User: The target is orotate phosphoribosyltransferase from Clostridia.

Target sequence: MNSRIEEMADLRSAKNPKARIKILKGHFATSNSHLNTYIDMSTVKTRHNNSREAAKVLAEEYLTNTYVNTIVCLDETEVIGTFLAEQLADSNRMSLSAGNNISVVTPEYHSMGQMLFRDNKQRMIKDQQVMILAASVTTGKTILRAIESVLYYGGTVCAVCAIFSAVSRVAGMEIKTIFTSRDLPDYRAYEPADCPMCQEGRRVEAIVNSFGYSELK

Starting minibinder: QSMLERIEEYVKESKSLSPKQRRAIRRFLARMRKKGETDDDAIRLAFARVMRKNGINYFEFMSFLHR

Predicted starting complex, target first:
Amino acid sequence: MNSRIEEMADLRSAKNPKARIKILKGHFATSNSHLNTYIDMSTVKTRHNNSREAAKVLAEEYLTNTYVNTIVCLDETEVIGTFLAEQLADSNRMSLSAGNNISVVTPEYHSMGQMLFRDNKQRMIKDQQVMILAASVTTGKTILRAIESVLYYGGTVCAVCAIFSAVSRVAGMEIKTIFTSRDLPDYRAYEPADCPMCQEGRRVEAIVNSFGYSELK
Amino acid sequence: QSMLERIEEYVKESKSLSPKQRRAIRRFLARMRKKGETDDDAIRLAFARVMRKNGINYFEFMSFLHR
């Protein structure tokens, strides 16, 4: 089996090499664009050692300056979020959140992408300092919807962080990350009609979206 | 079409809003217009707080925006 998935290269944090994502160069499609790079988050989201070390990198940005009650996890980042809560709440650290019992919650999604917190979870948002954690941020639209939802349920957004972000701010809030577009200087997204890879006759190799990577044959 | 215009259509067309809720939305629209706020994202975030404060259903509003 000559799957392109086995050809993925590691991109590692200089601060912590186990905080890593995988990169594959090629010709990929989303619903709205063609991409020259696929960013695979499966290792950092699902392997506990990598998730823990990614959480350590993120936590360093918040220990002394941010008070957190709740982490809202997007993009299936609950494992990272749990370790992040552990780092921020650690009573042996100089952390504003030391000793907190930090809640780790995920929204449910209704039609059109609305984020819902059921009644039994709303108390973890209402009157709480909420950190939003995402895996990958491109335009920031999903982050904006998360902020809207937290505000609607009566919380305060104290921080936004991600494993990777192509933008540095959304709604006036800095997005702190492990990786940025500086780590991927050749990354390009194109309109399908103007894609130079299509114009060169290169076939789309896979469909990519928030659900993953699906190779085309 | 601007977010203020879409919220104005919502207050006119919604069948689920109480008179008190309609007044709250109209006051919000007046405040945003007086400030000259034109950033749709800022307007959406400010409106989310108004909806919570006045018991306005967020999901009905979002469904209205997508019709």
């Amino acid at each position: 089996m000559n799957s392109r998935i086995e050809e993925m290269a590691d991109l590692r944090s200089a601060k912590n090499p186990k905080a890593r994502i995988k990169i594959l160069k090629g010709h990929f499609a989303t619903s709205n664009s063609h991409l020259n790079t696929y960013i695979d988050m499966s290792t950092v989201k699902t392997r506990h050692n990598n998730s823990r070390e990614a959480a350590k990198v993120l936590a360093e940005e918040y220990l002394t300056n941010t008070y957190v009650n709740t982490i809202v996890c997007l993009d299936e980042t609950e494992v990272i979020g749990t370790f992040l809560a552990e780092q921020l709440a650690d009573s042996n650290r100089m952390s504003l959140s030391a000793g907190n019992n930090i809640s780790v919650v995920t929204p449910e999604y209704h039609s059109m992408g609305q984020m819902l917190f059921r009644d039994n979870k709303q108390r973890m948002i209402k009157d709480q300092q909420v950190m939003i954690l995402a895996a990958s941020v491109t335009t920031g639209k999903t982050i904006l919807r998360a902020i809207e939802s937290v505000l609607y349920y009566g919380g305060t957004v104290c921080a936004v962080c991600a494993i990777f972000s192509a933008v540095s701010r959304v709604a006036g809030m800095e997005i702190k990350t492990i990786f940025t577009s500086r780590d991927l200087p050749d990354y390009r997204a194109y309109e399908p009609a103007d894609c130079p890879m299509c114009q060169e006759g290169r076939r789309v190799e896979a469909i990519v979206n928030s659900f993953g990577y699906s190779e085309l044959k | 079409q601007s977010m203020l215009e879409r919220i104005e259509e919502y207050v006119k067309e919604s069948k689920s809003l109480s008179p008190k809720q309609r007044r709250a939305i109209r006051r919000f629209l007046a405040r945003m217009r007086k400030k000259g706020e034109t950033d749709d994202d800022a307007i959406r975030l400010a409106f989310a707080r108004v909806m919570r404060k006045n018991g306005i259903n967020y999901f009905e509003f979002m469904s209205f925006l997508h019709r």

Advisor: None of these binders has been made or tested, so every structure and binding effect is a prediction.

User: Is R52V predicted to improve on the starting design?

Advisor: No, it is predicted to be a large step backward. Arg52, on the binder's third helix, lies against the target's Lys126, Tyr152, Tyr153 and Gly154. With valine, no reliable bound arrangement emerges. The long side chain's reach probably outweighs the drawback of a positive charge near that lysine. The starting design remains the current lead.

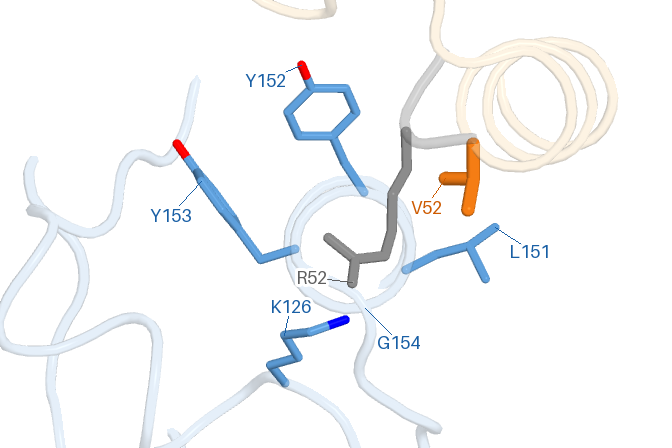
R52V is shown with the old side chain in gray, the new one in orange, and target residues including Lys126, Tyr152 and Tyr153 in blue. These views use one predicted model apiece and draw its polar contacts as dashes; the text goes by what most predictions agree on, which may be fewer bonds.

User: Does M62H hurt binding?

Advisor: No, it is predicted to help. Met62, on the binder's fourth helix, rests against target Gln114. Histidine keeps that contact and also reaches target Glu148, forming a hydrogen bond with it, while binder Tyr58 loses its own bond to that glutamate. A ring that can donate hydrogen bonds plausibly suits these polar neighbors better than methionine does. This candidate becomes the current lead.

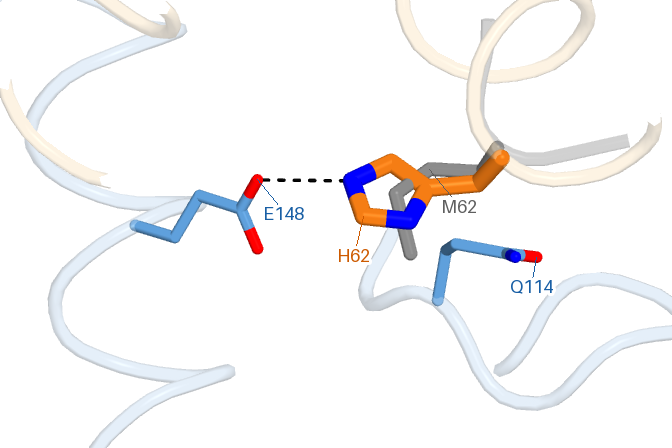
M62H is shown beside target Gln114 and Glu148.

User: I'm thinking about L45A. Is it worth it?

Advisor: Probably not; binding is predicted to fall sharply. Leu45, on the binder's third helix, nestles among Leu144, Ile147, Glu148 and Leu151 on a target helix. The alanine candidate has no dependable placement on the target, which suggests that a methyl group is too small to cover this largely hydrophobic patch. Leucine stays.

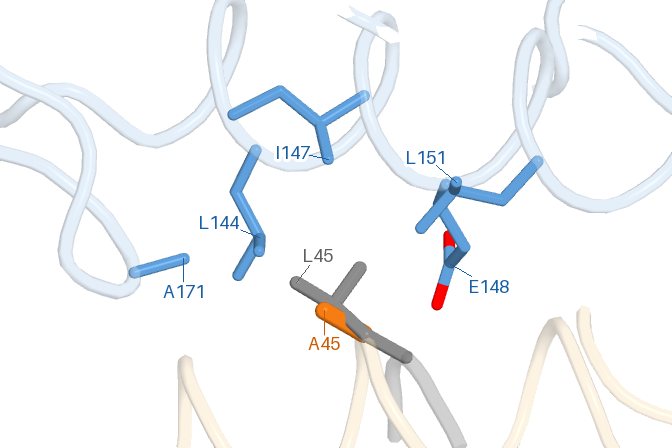
L45A is shown with target Leu144, Ile147, Glu148, Leu151 and Ala171.

User: Predict the consequence of M51A/Y58L for target engagement.

Advisor: Stronger engagement is expected. On the binder's third helix, Ala51 still touches target Tyr152, as methionine does. On the fourth, Leu58 gives up the tyrosine's contact with target Gln114, stays against Glu148 and Tyr152, and gains a hydrogen bond from its backbone to Tyr152. Smaller side chains may let the binder settle around that ring, though neither substitution can be credited alone. Both join the current lead.

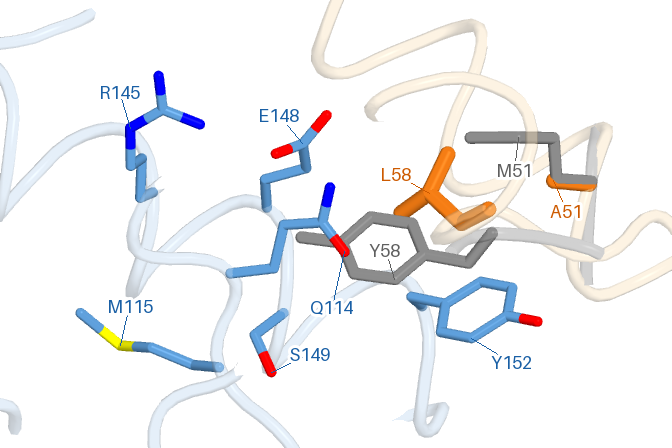
M51A/Y58L is shown with target residues including Gln114, Glu148 and Tyr152.

User: Does L58I weaken the interaction with the target?

Advisor: No, the predicted interaction is essentially unaffected. Isoleucine keeps the packing against target Glu148 and Tyr152 and the backbone hydrogen bond to the latter. Elsewhere, binder Arg44 no longer sits near the like-charged target Arg145, and binder Phe59 loses touch with target His110. Either aliphatic side chain seems adequate, and the current lead keeps Leu58.

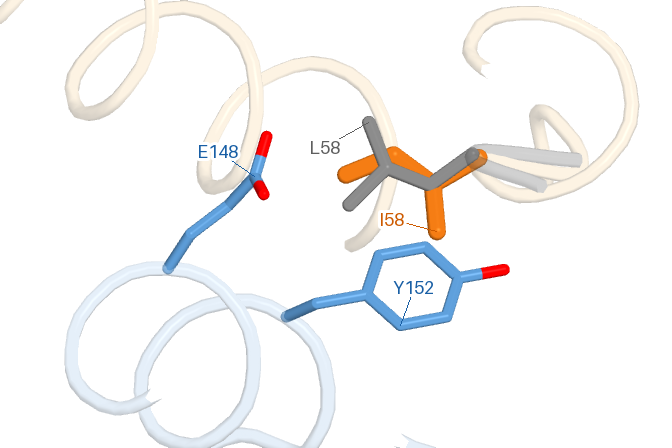
L58I is shown next to target Glu148 and Tyr152.

User: Is A42Q/S63A predicted to be an improvement on the current lead?

Advisor: Yes, an improvement is predicted. Ala42, on the binder's third helix, has no lasting target contact, whereas glutamine reaches far enough to hydrogen bond with the backbone of target Ala171. On the fourth helix, Ser63 only grazes target Gln114, and alanine makes no stable contact. The new bond is a plausible explanation, but the two effects are not separated here. Both substitutions are carried forward.

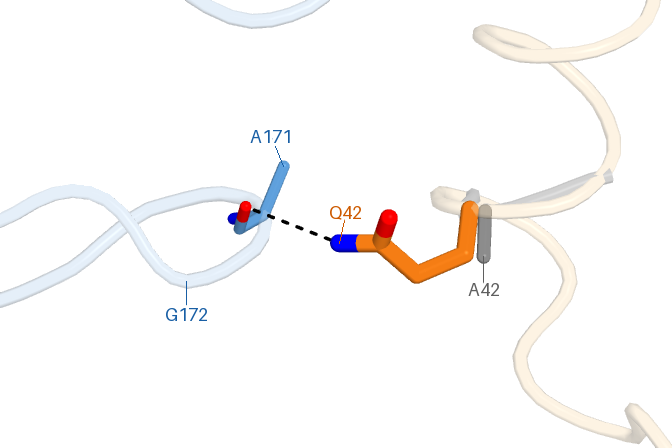
A42Q is shown with target Ala171 and Gly172.

User: Does R44T/L45F hurt binding?

Advisor: Yes, it hurts predicted binding badly. On the binder's third helix, Arg44 forms a salt bridge with target Glu148, and Leu45 covers the adjoining hydrophobic patch. Neither replacement holds a steady contact, the binder shifts position, and its Gln42 loses the bond to target Ala171. The missing charge, the bulkier ring or both could be responsible. The current lead stands.

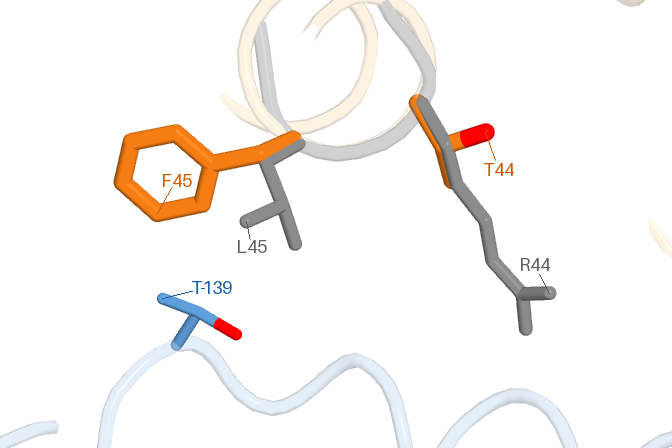
R44T/L45F is shown with target Thr139, the old binder overlaid on the new pose.

User: Would Q42L/N57D be worth making?

Advisor: Probably not; binding is predicted to fall. Binder Leu42 touches target Ala171, but its side chain cannot form glutamine's hydrogen bond. Position 57, in the loop before the binder's fourth helix, merely brushes target Tyr152 with either residue. Binder His62 also stops packing against target Glu148. The lost bond may matter, though the added negative charge could contribute too. Neither substitution is kept.

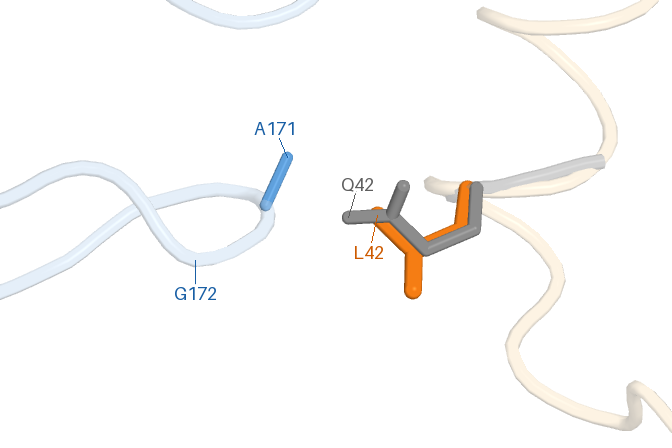
Q42L is shown beside target Ala171 and Gly172.

User: What would I56W do to target engagement?

Advisor: Engagement is predicted to weaken. Ile56, in that same binder loop, hydrogen bonds through its backbone to target Tyr152. Tryptophan loses the bond and only skims the tyrosine. Binder Ala48 gains contact with target Glu148, but binder Arg52 and Phe59 part from target Gly154 and His110, respectively. The large ring may disturb how the loop sits, so even a backbone bond can depend on the side chain. Ile56 stays.

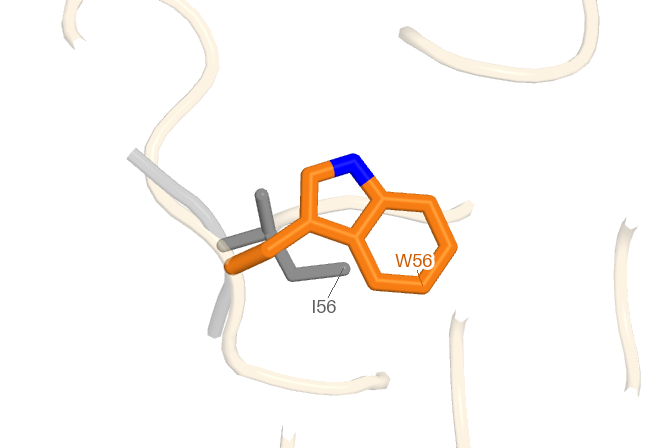
I56W is shown with no target residue close enough to be drawn.

User: Does R49W weaken the interaction?

Advisor: Yes, the modelled interaction is weaker. Arg49, on the binder's third helix, leans on target Leu151, while tryptophan finds no consistent contact. Arginine's flexible hydrocarbon stem can probably lie along the leucine in a way that a rigid ring cannot. The current lead is unchanged.

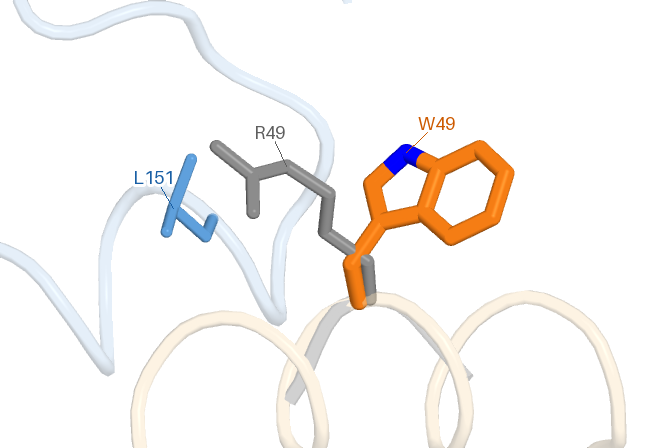
R49W is shown with target Leu151.

User: Is A51M/H62Y expected to improve on the current lead?

Advisor: No, the prediction is a large step backward. Binder Met51 touches target Tyr152, as alanine does. Binder Tyr62 retains histidine's packing and its hydrogen bond to target Glu148, but lacks the bond that histidine makes to target Gln114 in the current lead. Binder Leu58 also loses target Glu148, and binder Phe59 loses target Met115. The larger side chains may together unsettle the fourth helix. Both substitutions are dropped.

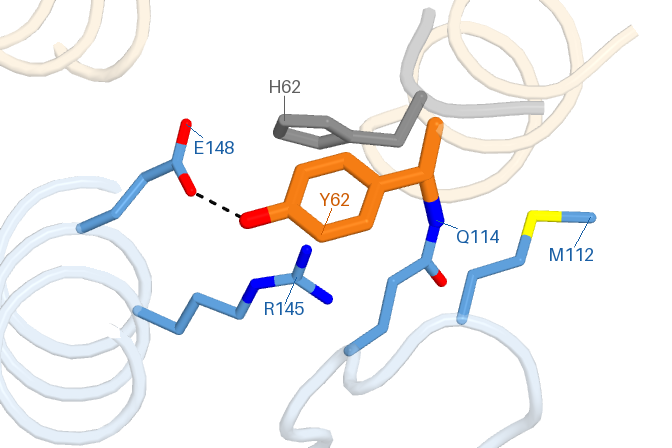
H62Y is shown among target Met112, Gln114, Arg145 and Glu148.

User: Does D41N/N57H hurt binding?

Advisor: Yes, it is predicted to hurt. Position 41, on the binder's third helix, rests on target Leu144 as either aspartate or asparagine, and binder position 57 still has only a glancing contact with target Tyr152. A negative charge is removed, but the contacts do not explain the decline. The current lead stays.

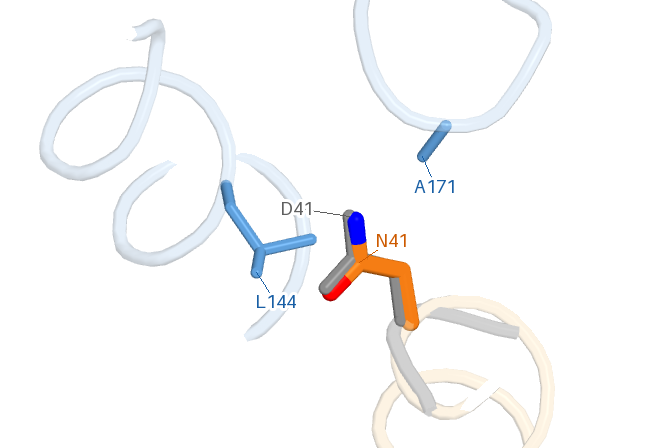
D41N is shown near target Leu144 and Ala171.

User: I'm considering F59Y. Is it worth it?

Advisor: Not for binding; essentially no change is expected. Phe59, on the binder's fourth helix, sits against target His110, Gln114, Met115, Leu116 and Tyr153. Tyrosine keeps these, touches target Tyr152, and adds hydrogen bonds to Tyr153 and the Met115 backbone. Those bonds may only repay the cost of taking the hydroxyl out of water. The current lead retains Phe59.

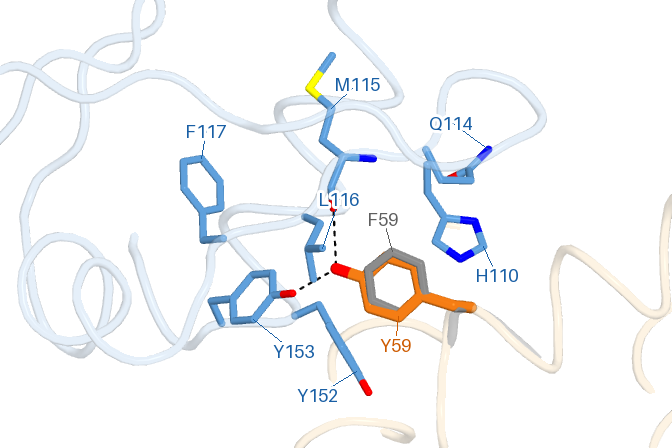
F59Y is shown with target residues including His110, Met115, Leu116 and Tyr153.

User: Predict how Q42R/L45Y affects target engagement.

Advisor: Much weaker engagement is predicted. The pair replaces the binder side chains that bond to target Ala171 and cover the patch around target Ile147, and no convincing complex emerges. Tyrosine may be too bulky and polar for the leucine's place, but the arginine could share the blame. Neither is carried forward.

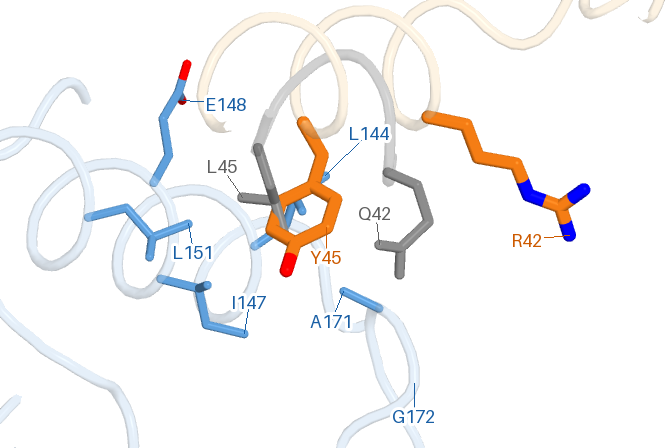
Q42R/L45Y is shown with target residues including Leu144, Ile147, Leu151 and Ala171.

User: Does R49E/N57V weaken the interaction?

Advisor: Yes, it weakens the predicted interaction. Binder Glu49 hardly reaches target Leu151, where arginine packs, and binder Val57 remains at the fringe of target Tyr152. Binder Arg52 gains a hydrogen bond to the target's Leu151 backbone, but binder Phe59 and His62 lose packing against target Met115 and Glu148, respectively. Poorer coverage of Leu151 would fit both this result and R49W, although the loop substitution may also count. The current lead holds.

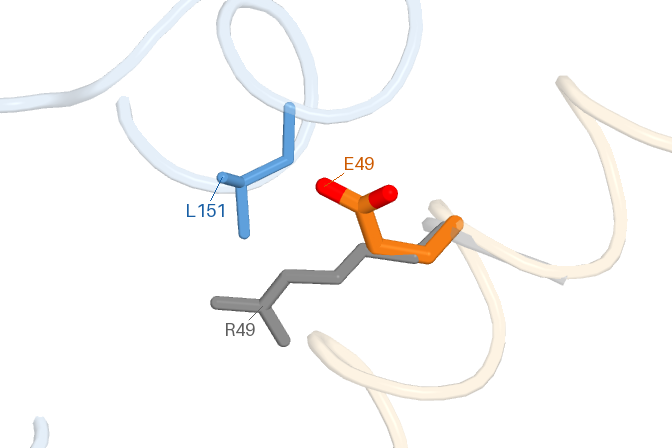
R49E is shown beside target Leu151.

User: Is L45V/R49L predicted to be better than the current lead?

Advisor: No, it is predicted to be far worse. Binder Val45 still meets target Leu144, Ile147 and Glu148 but misses Leu151, which binder Leu49 does touch. The binder moves: its Asp39 and Asp41 form salt bridges with target Lys141, its Gln42 trades the bond to target Ala171 for contact with Leu144, and its Ala51 and Arg52 stop packing against target Tyr152. The shorter valine may fail to hold the helix in place, and the new salt bridges apparently cannot compensate. The candidate is set aside.

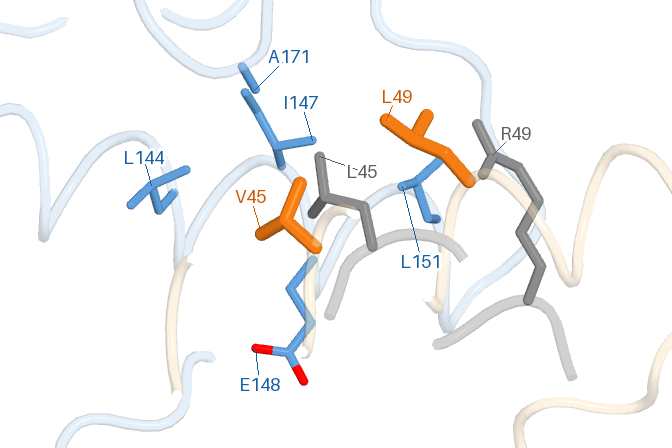
L45V/R49L is shown with target Leu144, Ile147, Glu148, Leu151 and Ala171.

User: Does Q42F/H62L hurt binding?

Advisor: Yes, predicted binding drops steeply. Binder Phe42 loses the bond to target Ala171 and finds no steady partner. Binder Leu62 stays against target Gln114 and Glu148 but cannot hydrogen bond to them, and binder Phe59 slips off target His110. Losing polar bonds at both positions is a likely cause, though their shares are unknown. Neither substitution is kept.

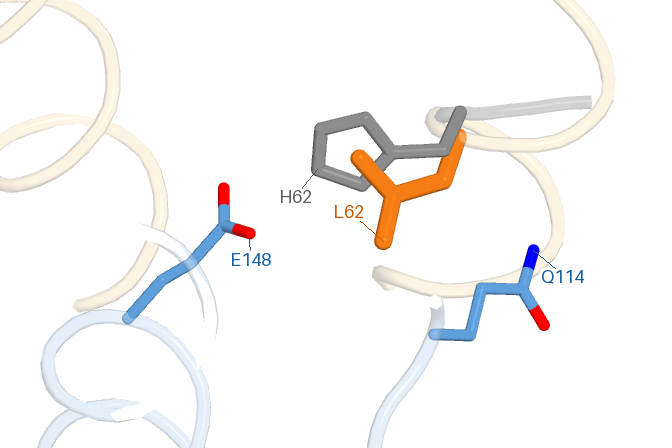
H62L is shown with target Gln114 and Glu148.

User: Which design is best overall?

Advisor: The candidate carrying A42Q/M51A/Y58L/M62H/S63A, which is predicted to bind far better than the starting design and has a confidently modelled interface.

Final sequence: QSMLERIEEYVKESKSLSPKQRRAIRRFLARMRKKGETDDDQIRLAFARVARKNGINLFEFHAFLHR

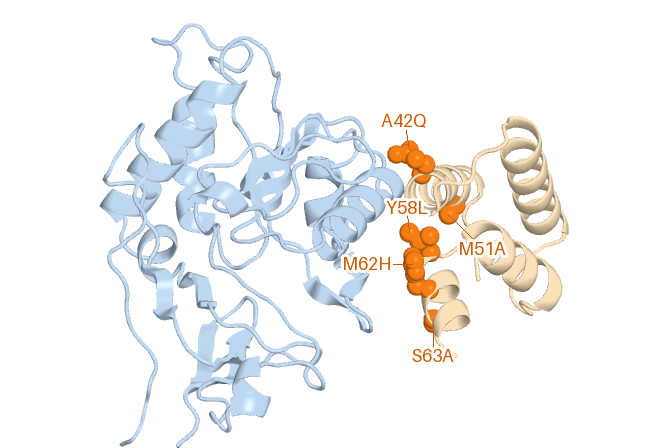
The whole final complex is shown with the target in pale blue, the binder in pale orange, and side chains that differ from the start as orange spheres.

User: What does this target want from a binder?

Advisor: The predictions favor a binder anchored along the target helix from Leu144 to Tyr153. Binder Leu45 and Arg52 have the clearest support, since shrinking either alone is very costly. Position 45 appears to need a medium-sized aliphatic side chain, as candidates with valine or an aromatic ring there also fare badly, although each carries a second substitution. Binder Arg49 is favored against target Leu151, and binder Arg44 supplies a salt bridge to target Glu148.

Around target Tyr152, the favored binder combination is a small Ala51, Ile56 in the loop, and leucine or isoleucine at 58. Phenylalanine or tyrosine at binder position 59 covers the target strand from Gln114 to Leu116. Hydrogen-bonding side chains seem preferred at two binder sites: Gln42 for the target's Ala171 backbone, and His62 for its Gln114 and Glu148.

The predictions argue against tryptophan at binder positions 49 and 56 and, less directly, against hydrophobic replacements at 42 and 62. They favor preserving the existing fit over adding hydrogen bonds or salt bridges at its expense.